# Fitting a minibinder to a helical surface of ATP synthase subunit delta

The binder covered a mostly helical surface of Streptococcus ATP synthase subunit delta, where phenylalanines and aliphatic side chains lay among glutamates and small polar residues.

Target sequence, possibly one domain of the protein: MDKKTQALVEQYARSLVEVAFEQDAVSTIQEEVRQILTVFAETNLKTFLSQVNVTSEAKKESLSFFQESCSVYMNNFLEVISLNDRANILYDVLKLVLELFDQEDNTYDVTVTSASPLSEEQKTRLLTIVSQKFEIKTRRLVEKIDEELIGGFVIKAKNKFVDTSIRSQLQAFKMNLK

Starting minibinder, 71 residues: MKLTREEIAEINRGFVVARLLIAIARHSDDPEDRAELKRKAREQLDRIERQAGGDDFASERLRRLRRALDA

Backbone model:
Amino acid sequence: MDKKTQALVEQYARSLVEVAFEQDAVSTIQEEVRQILTVFAETNLKTFLSQVNVTSEAKKESLSFFQESCSVYMNNFLEVISLNDRANILYDVLKLVLELFDQEDNTYDVTVTSASPLSEEQKTRLLTIVSQKFEIKTRRLVEKIDEELIGGFVIKAKNKFVDTSIRSQLQAFKMNLK
Amino acid sequence: MKLTREEIAEINRGFVVARLLIAIARHSDDPEDRAELKRKAREQLDRIERQAGGDDFASERLRRLRRALDA
């Protein structure tokens, strides 16, 4: 993504975040952004919105399908996106909105990848350790299973991670947990 | 049997997915890609039908979208 497009993405994302705080609608907009991104993951919408041969009217129509289930704030935002022909960057804008909300609250999802499911007690201990070591608040634990891991686990939050799998332990050993 | 608020919200999201898949298929020039998108849309409509359990809430919309898919 070039610098001009990146600046535009930041402009739209910060504008929506600002509206969310001004209107006391952070929780509402945050959930709506997550739902829209789920639809992006279940369809070819990102590619569709990026195609030059797809008309602005077709792109606007596709975005209108969200209007039945979203707040007036999100719907107004989607209309602005359509009026300025910015549908091609919408995915990146919404991803950044979630990152900006996380930065504002210092609250993050914790992703753990392990070879086998963790017990509820293990999950609780993990969230406490991550909160202390990363100096963040934790929102929820997202568990992923990778049977190819040979012992240990990989944790990610706030662009930080600890890979304690055997294949990574020798390389990351000295990175230390100071 | 009454649908919960969560079940209704999931059904509505499913309709958004189905409508998008149909719209995207209409703009595809590749017959195989178009067929695959239509198959996924049909699967989504079948899922919605099961989630609705015969409730009239979704019946007319399902019929309309199935007709659009088969056209």
């Amino acid at each position: 993504m070039d610098k001009k497009t990146q600046a535009l993405v930041e402009q739209y994302a910060r504008s929506l975040v600002e509206v969310a705080f001004e209107q006391d609608a952070v929780s509402t907009i945050q959930e709506e952004v997550r739902q829209i991104l789920t639809v992006f993951a279940e369809t070819n919408l990102k590619t569709f919105l990026s195609q030059v041969n797809v008309t602005s009217e077709a792109k606007k129509e596709s975005l209108s399908f969200f209007q039945e289930s979203c707040s007036v704030y999100m719907n107004n935002f989607l209309e602005v996106i359509s009026l300025n022909d910015r549908a091609n960057i919408l995915y990146d804008v919404l991803k950044l909105v979630l990152e900006l909300f996380d930065q504002e609250d210092n609250t993050y999802d914790v992703t753990v990848t392990s070879a086998s499911p963790l017990s509820e007690e293990q999950k609780t201990r993990l969230l406490t350790i991550v909160s202390q070591k990363f100096e963040i608040k934790t929102r929820r634990l997202v568990e992923k299973i990778d049977e190819e891991l040979i012992g240990g686990f990989v944790i990610k939050a706030k662009n930080k991670f600890v890979d304690t799998s055997i294949r990574s332990q020798l390389q990351a050993f000295k990175m230390n947990l100071k | 049997m009454k649908l919960t608020r969560e079940e209704i919200a999931e059904i509505n999201r499913g309709f958004v997915v189905a409508r998008l898949l149909i719209a995207i298929a209409r703009h595809s020039d590749d017959p195989e890609d178009r067929a695959e998108l239509k198959r996924k849309a049909r699967e989504q409509l079948d899922r919605i039908e099961r989630q609705a359990g015969g409730d009239d809430f979704a019946s007319e919309r399902l019929r309309r979208l199935r007709r659009a898919l088969d056209a």

The binder met this surface mainly through helix 1. Each design was compared with the parent sequence, meaning the best one so far. All structures and binding effects were computational predictions, with nothing measured experimentally.

## 1. R19F+I24M+L37I

Binder R19 lay against target F65 and formed a salt bridge with E68. I24 touched target N44 and F48, while L37 grazed target N44. With these substitutions, the modelled binder appeared to fall far short of the parent sequence. It had no reliable placement on the target. Losing the salt bridge may have contributed, but the three effects could not be separated.

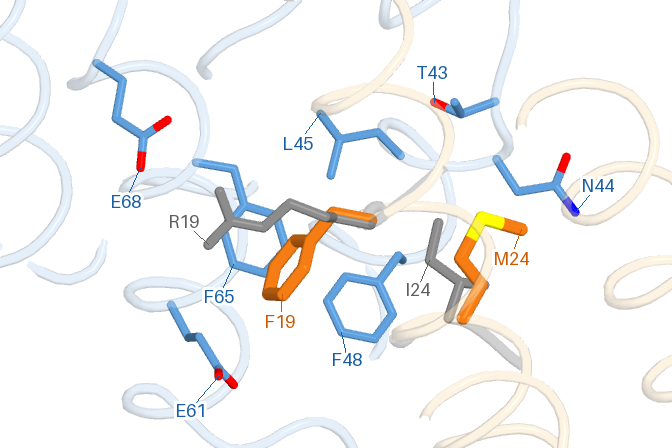
R19F and I24M laid onto the parent pose near target F48, F65 and E68, with old side chains gray, new ones orange and target residues blue. Each close-up shows one of several predicted models, with close polar atoms joined by dashes; the description keeps to bonds found in a majority of the models.

## 2. R61Q

Binder R61, on helix 3, only brushed target E68. The predicted interface for R61Q was worse than the parent's. No dependable pose emerged, though removing a positive charge near a glutamate may have weakened electrostatic attraction.

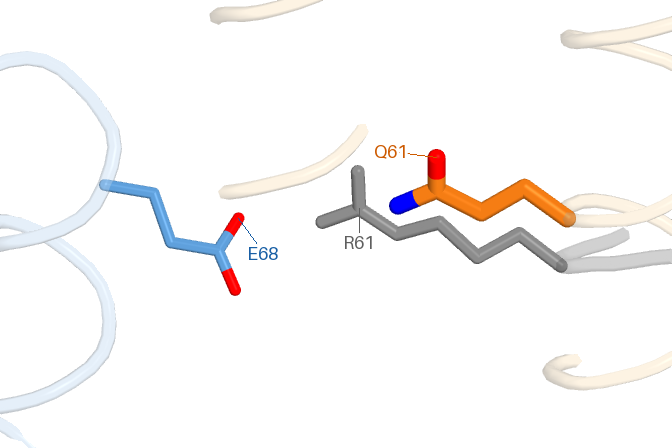
R61Q beside target E68.

## 3. A23L

Binder A23, on helix 1, scarcely reached target F65. A23L greatly boosted predicted binding and was carried forward. Leucine packed against target F48, E61, S62 and F65, and binder H27 gained contact with target A58. The larger side chain probably filled space between the phenylalanines that a methyl group had left empty.

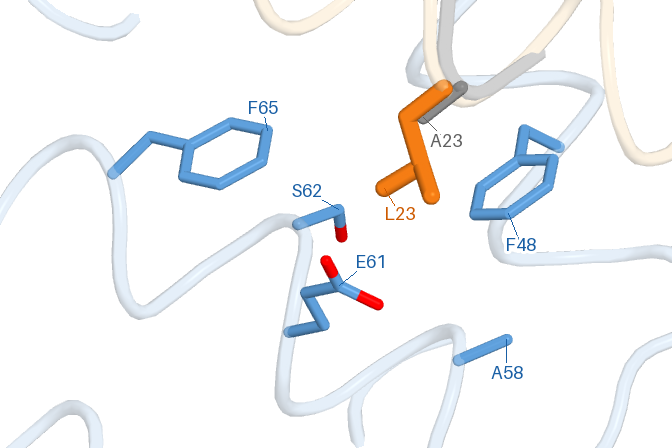
A23L among target F48, E61, S62 and F65.

## 4. R19L+L21Y

In the new parent sequence, R19 rested on target F65 and L21 on target T43. With both substitutions, computed binding was much weaker. Both contacts survived, Y21 added a hydrogen bond to the target E42 backbone, and binder R61 paired with target E68. These contacts did not explain the loss.

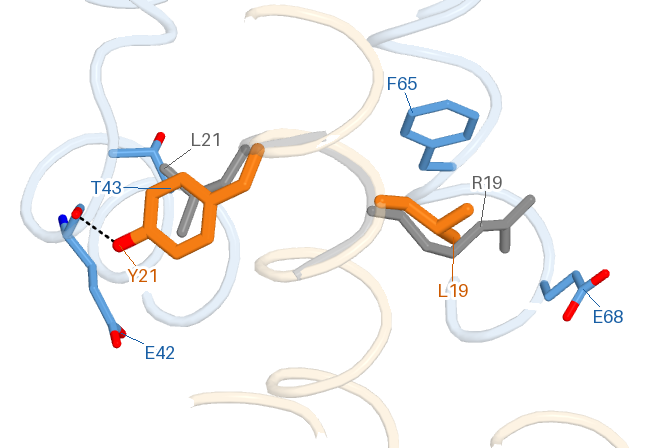
R19L and L21Y near target E42, T43, F65 and E68.

## 5. V16I+L21F

Binder V16 touched target V39, F65 and F66, while L21 met target T43. The substituted binder was predicted to outbind the parent sequence and replaced it. Both positions kept their partners, although binder V17 lost a contact with target E42. Larger nonpolar side chains may have covered the same patches more fully, but neither could be credited alone.

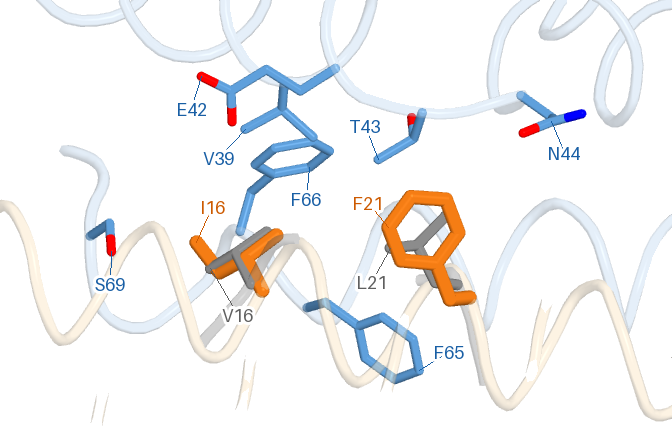
V16I and L21F with target V39, T43, F65 and F66.

## 6. R26K

Binder R26, on helix 1, had no persistent target contact. The computed interface for R26K was about equal to the parent's, and R26 stayed. Lysine found no steady partner either, so this charge-preserving exchange probably disturbed little.

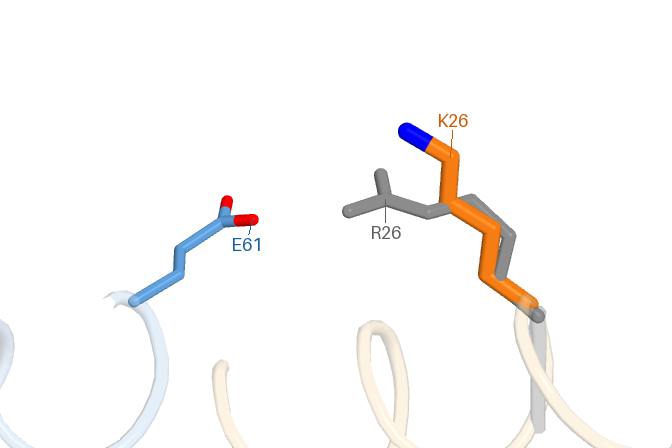
R26K near target E61.

## 7. L20D+I24L

Binder L20 sat among target T43, L45, S62 and F65, and I24 touched target N44 and F48. Together the substitutions sharply reduced predicted binding. The binder's placement became uncertain. A carboxylate facing nonpolar side chains was a plausible cause, although I24L could also have contributed.

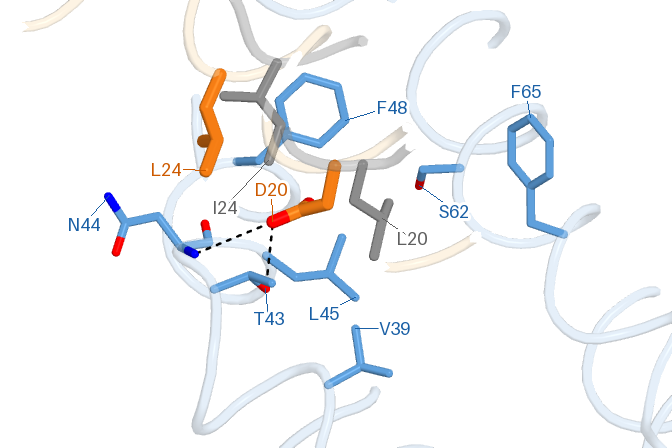
L20D and I24L with target N44, L45, F48 and F65.

## 8. R19Q+L69A

Binder R19 leaned on target F65, whereas L69, on helix 3, had no lasting target contact. Expected binding stayed about the same, and the pair was not adopted. Q19 still met target F65, and A69 found no partner. Glutamine's methylene groups could probably supply packing similar to arginine's.

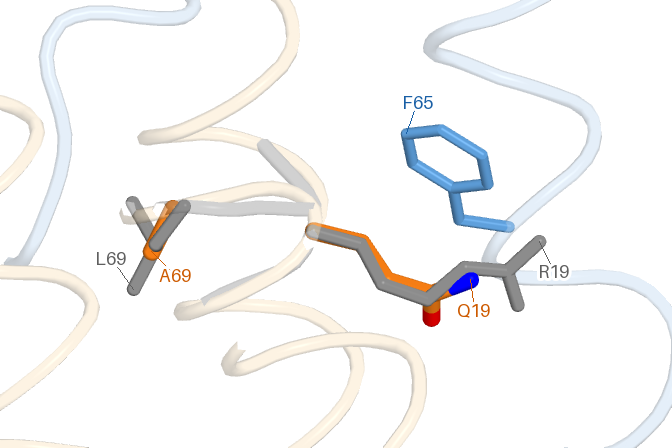
R19Q and L69A, with target F65.

## 9. R19Q+I24F+H27N

Binder R19 contacted target F65, I24 contacted target N44 and F48, and H27 contacted target F48 and A58. The modelled design appeared to match the parent sequence, which was retained. Q19 kept its partner and F24 added target L45, but N27 touched only target F48. Binder V17 and L20 also lost target V39 and T43, respectively. Gains and losses may have cancelled.

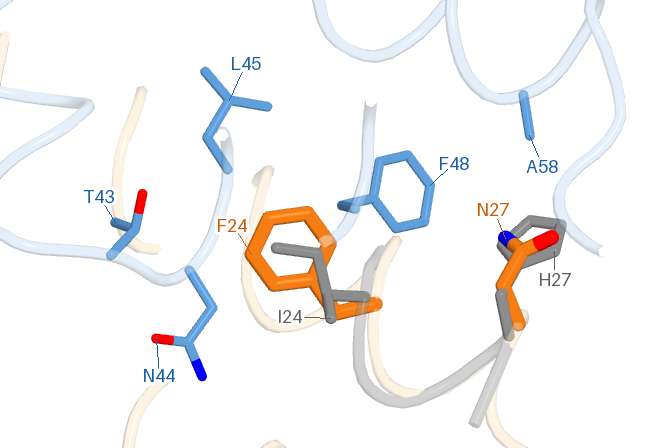
I24F and H27N near target N44, L45, F48 and A58.

## 10. R19I+I24L+H27M

The same binder residues, R19, I24 and H27, together covered target F65, N44, F48 and A58. The predicted interface for this combination was far worse than the parent's. Without a trustworthy pose, no particular contact or substitution could be blamed.

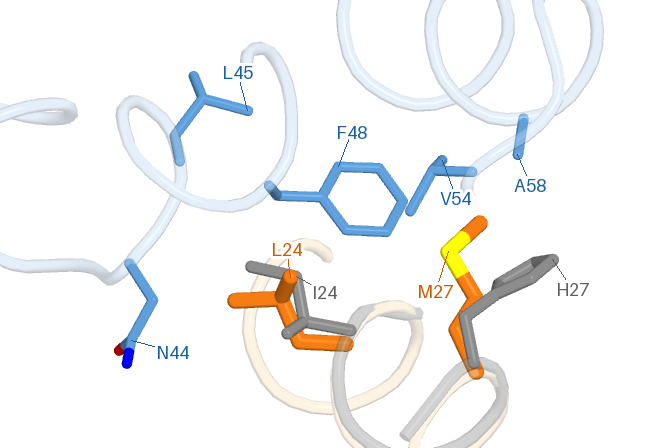
I24L and H27M laid onto the parent pose near target N44, F48 and A58.

## 11. L20M+L23K+I24Y

Binder L20 touched target T43, L45, S62 and F65; L23 touched target F48, E61, S62 and F65; and I24 touched target N44 and F48. These substitutions greatly reduced computed binding.

Yet M20 added target F66, K23 formed a salt bridge with target E61, and K23 and Y24 hydrogen-bonded to the target backbone at A58 and T43, respectively. Binder H27 lost target A58. Burying polar groups strips away their water, a cost the new bonds may not have repaid.

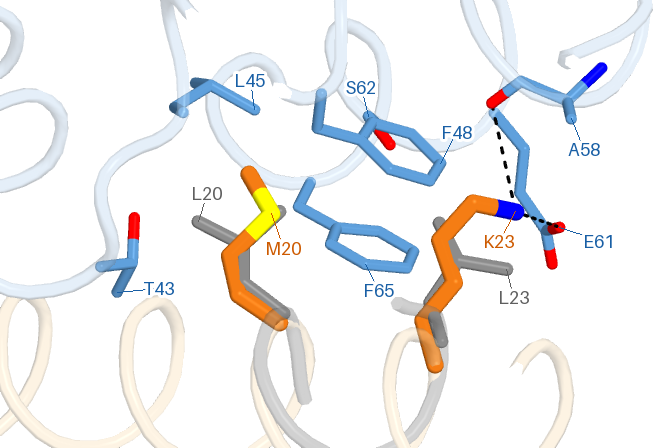
L20M and L23K among target L45, F48, A58, E61 and F65.

## 12. L20D

Binder L20, nestled against target T43, L45, S62 and F65, was now changed alone. With L20D, predicted binding was much weaker. Aspartate retained only target L45 and F65, and binder R13 lost target V39, although R19 paired with target E68. A short, charged side chain probably both packed poorly and was costly to bury. This substitution could by itself account for a large loss like that of design 7.

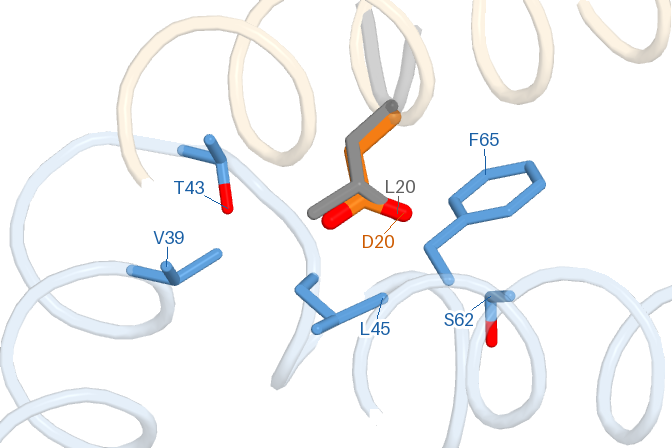
L20D facing target T43, L45, S62 and F65.

## 13. R13K

Binder R13, on helix 1, hydrogen-bonded to target Q35 and lay against target T38 and V39. With R13K, the binder was predicted to match the parent sequence, so arginine remained. Lysine traded those contacts for a salt bridge with target E42, apparently an even exchange.

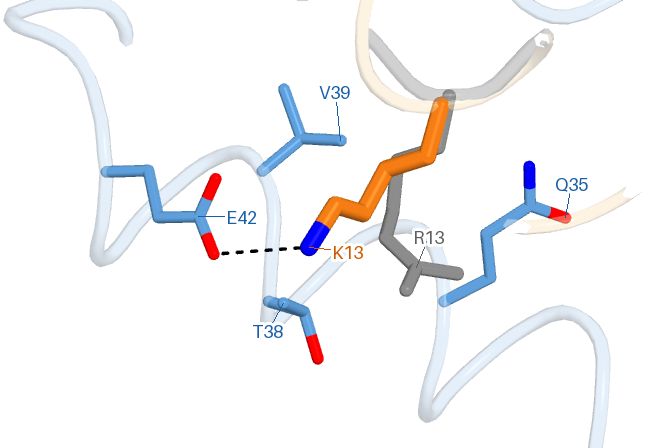
R13K near target Q35, T38, V39 and E42.

## 14. R19Q+I24F+Q44R

Binder R19 met target F65, I24 met target N44 and F48, and Q44, on helix 2, had no stable target partner. The computed interface was better than the parent's, and all three substitutions were carried forward.

Q19 kept target F65, F24 added target L45, and binder R44 formed a salt bridge with target E42, while L20 lost target T43. Design 9 had shared R19Q+I24F without improving, so the advantage probably came from adding R44, keeping H27, or both.

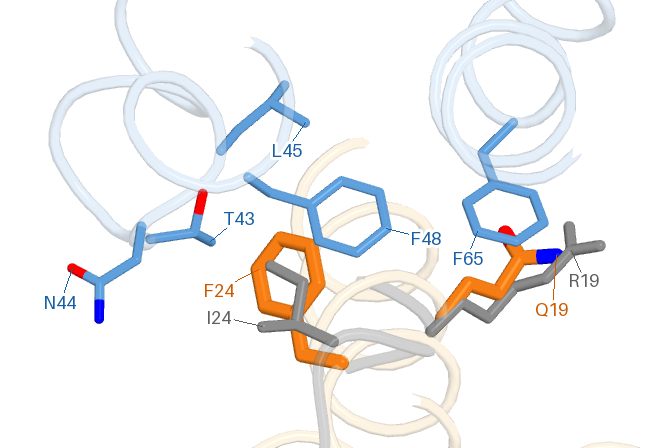
R19Q and I24F with target N44, L45, F48 and F65.

## 15. I16V+V17S+R44E

Binder I16 touched target V39, F65 and F66, V17 touched target V39 and T43, and R44 paired with target E42. The substitutions reduced predicted binding. V16 kept the same partners, but S17 only skimmed the target and E44 had no steady contact. Lost packing and charge reversal probably outweighed contacts gained elsewhere.

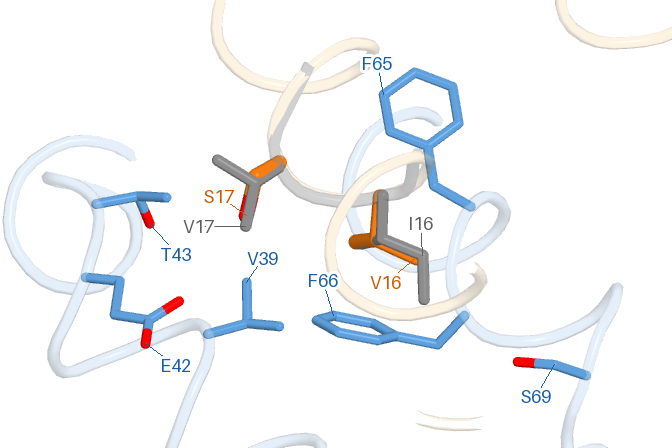
I16V and V17S near target V39, T43, F65 and F66.

## 16. L69A

Binder L69 made no sustained target contact. With L69A, modelled binding was about the same, and the parent sequence stood. Alanine also found no partner, suggesting that this position mattered little to the interface and that R19Q had likewise been roughly neutral in design 8.

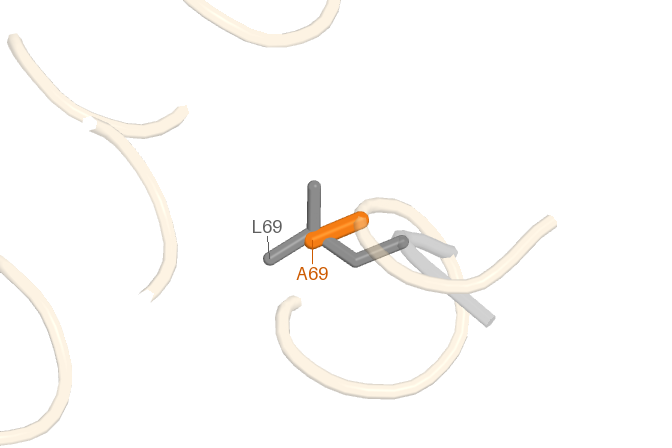
L69A, with no target residue close enough to be drawn.

## What the target wanted from a binder

The best design carried V16I+R19Q+L21F+A23L+I24F+Q44R. It had a confidently modelled interface and was predicted to bind far better than the start.

Final sequence: MKLTREEIAEINRGFIVAQLFILFARHSDDPEDRAELKRKARERLDRIERQAGGDDFASERLRRLRRALDA

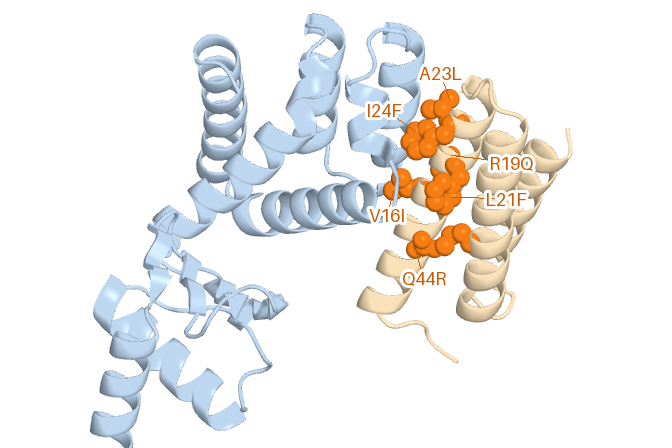
The final complex, with the target pale blue, the binder pale orange and side chains that differ from the start as orange spheres.

The predictions favored a nonpolar face on binder helix 1 covering target V39, L45, F48, F65 and F66. Leucines at binder positions 20 and 23 had the clearest support, each from a single substitution. Binder I16, V17, F21 and F24 extended that face, although their evidence came only from combinations.

Around it, the predictions favored positive side chains near glutamates: binder R13 and R44 beside target E42, and R61 beside target E68. Binder R26 also paired with target E61 in the final model, and H27 rested on target F48. The binder tolerated lysine at 13 or 26 and glutamine at 19.

The predictions argued against aspartate at binder position 20 and glutamine at 61. Less certainly, they disfavored combinations containing a hydrophobic residue at 19, lysine at 23, or serine at 17 with glutamate at 44. Extra hydrogen bonds and salt bridges did not by themselves ensure stronger predicted binding.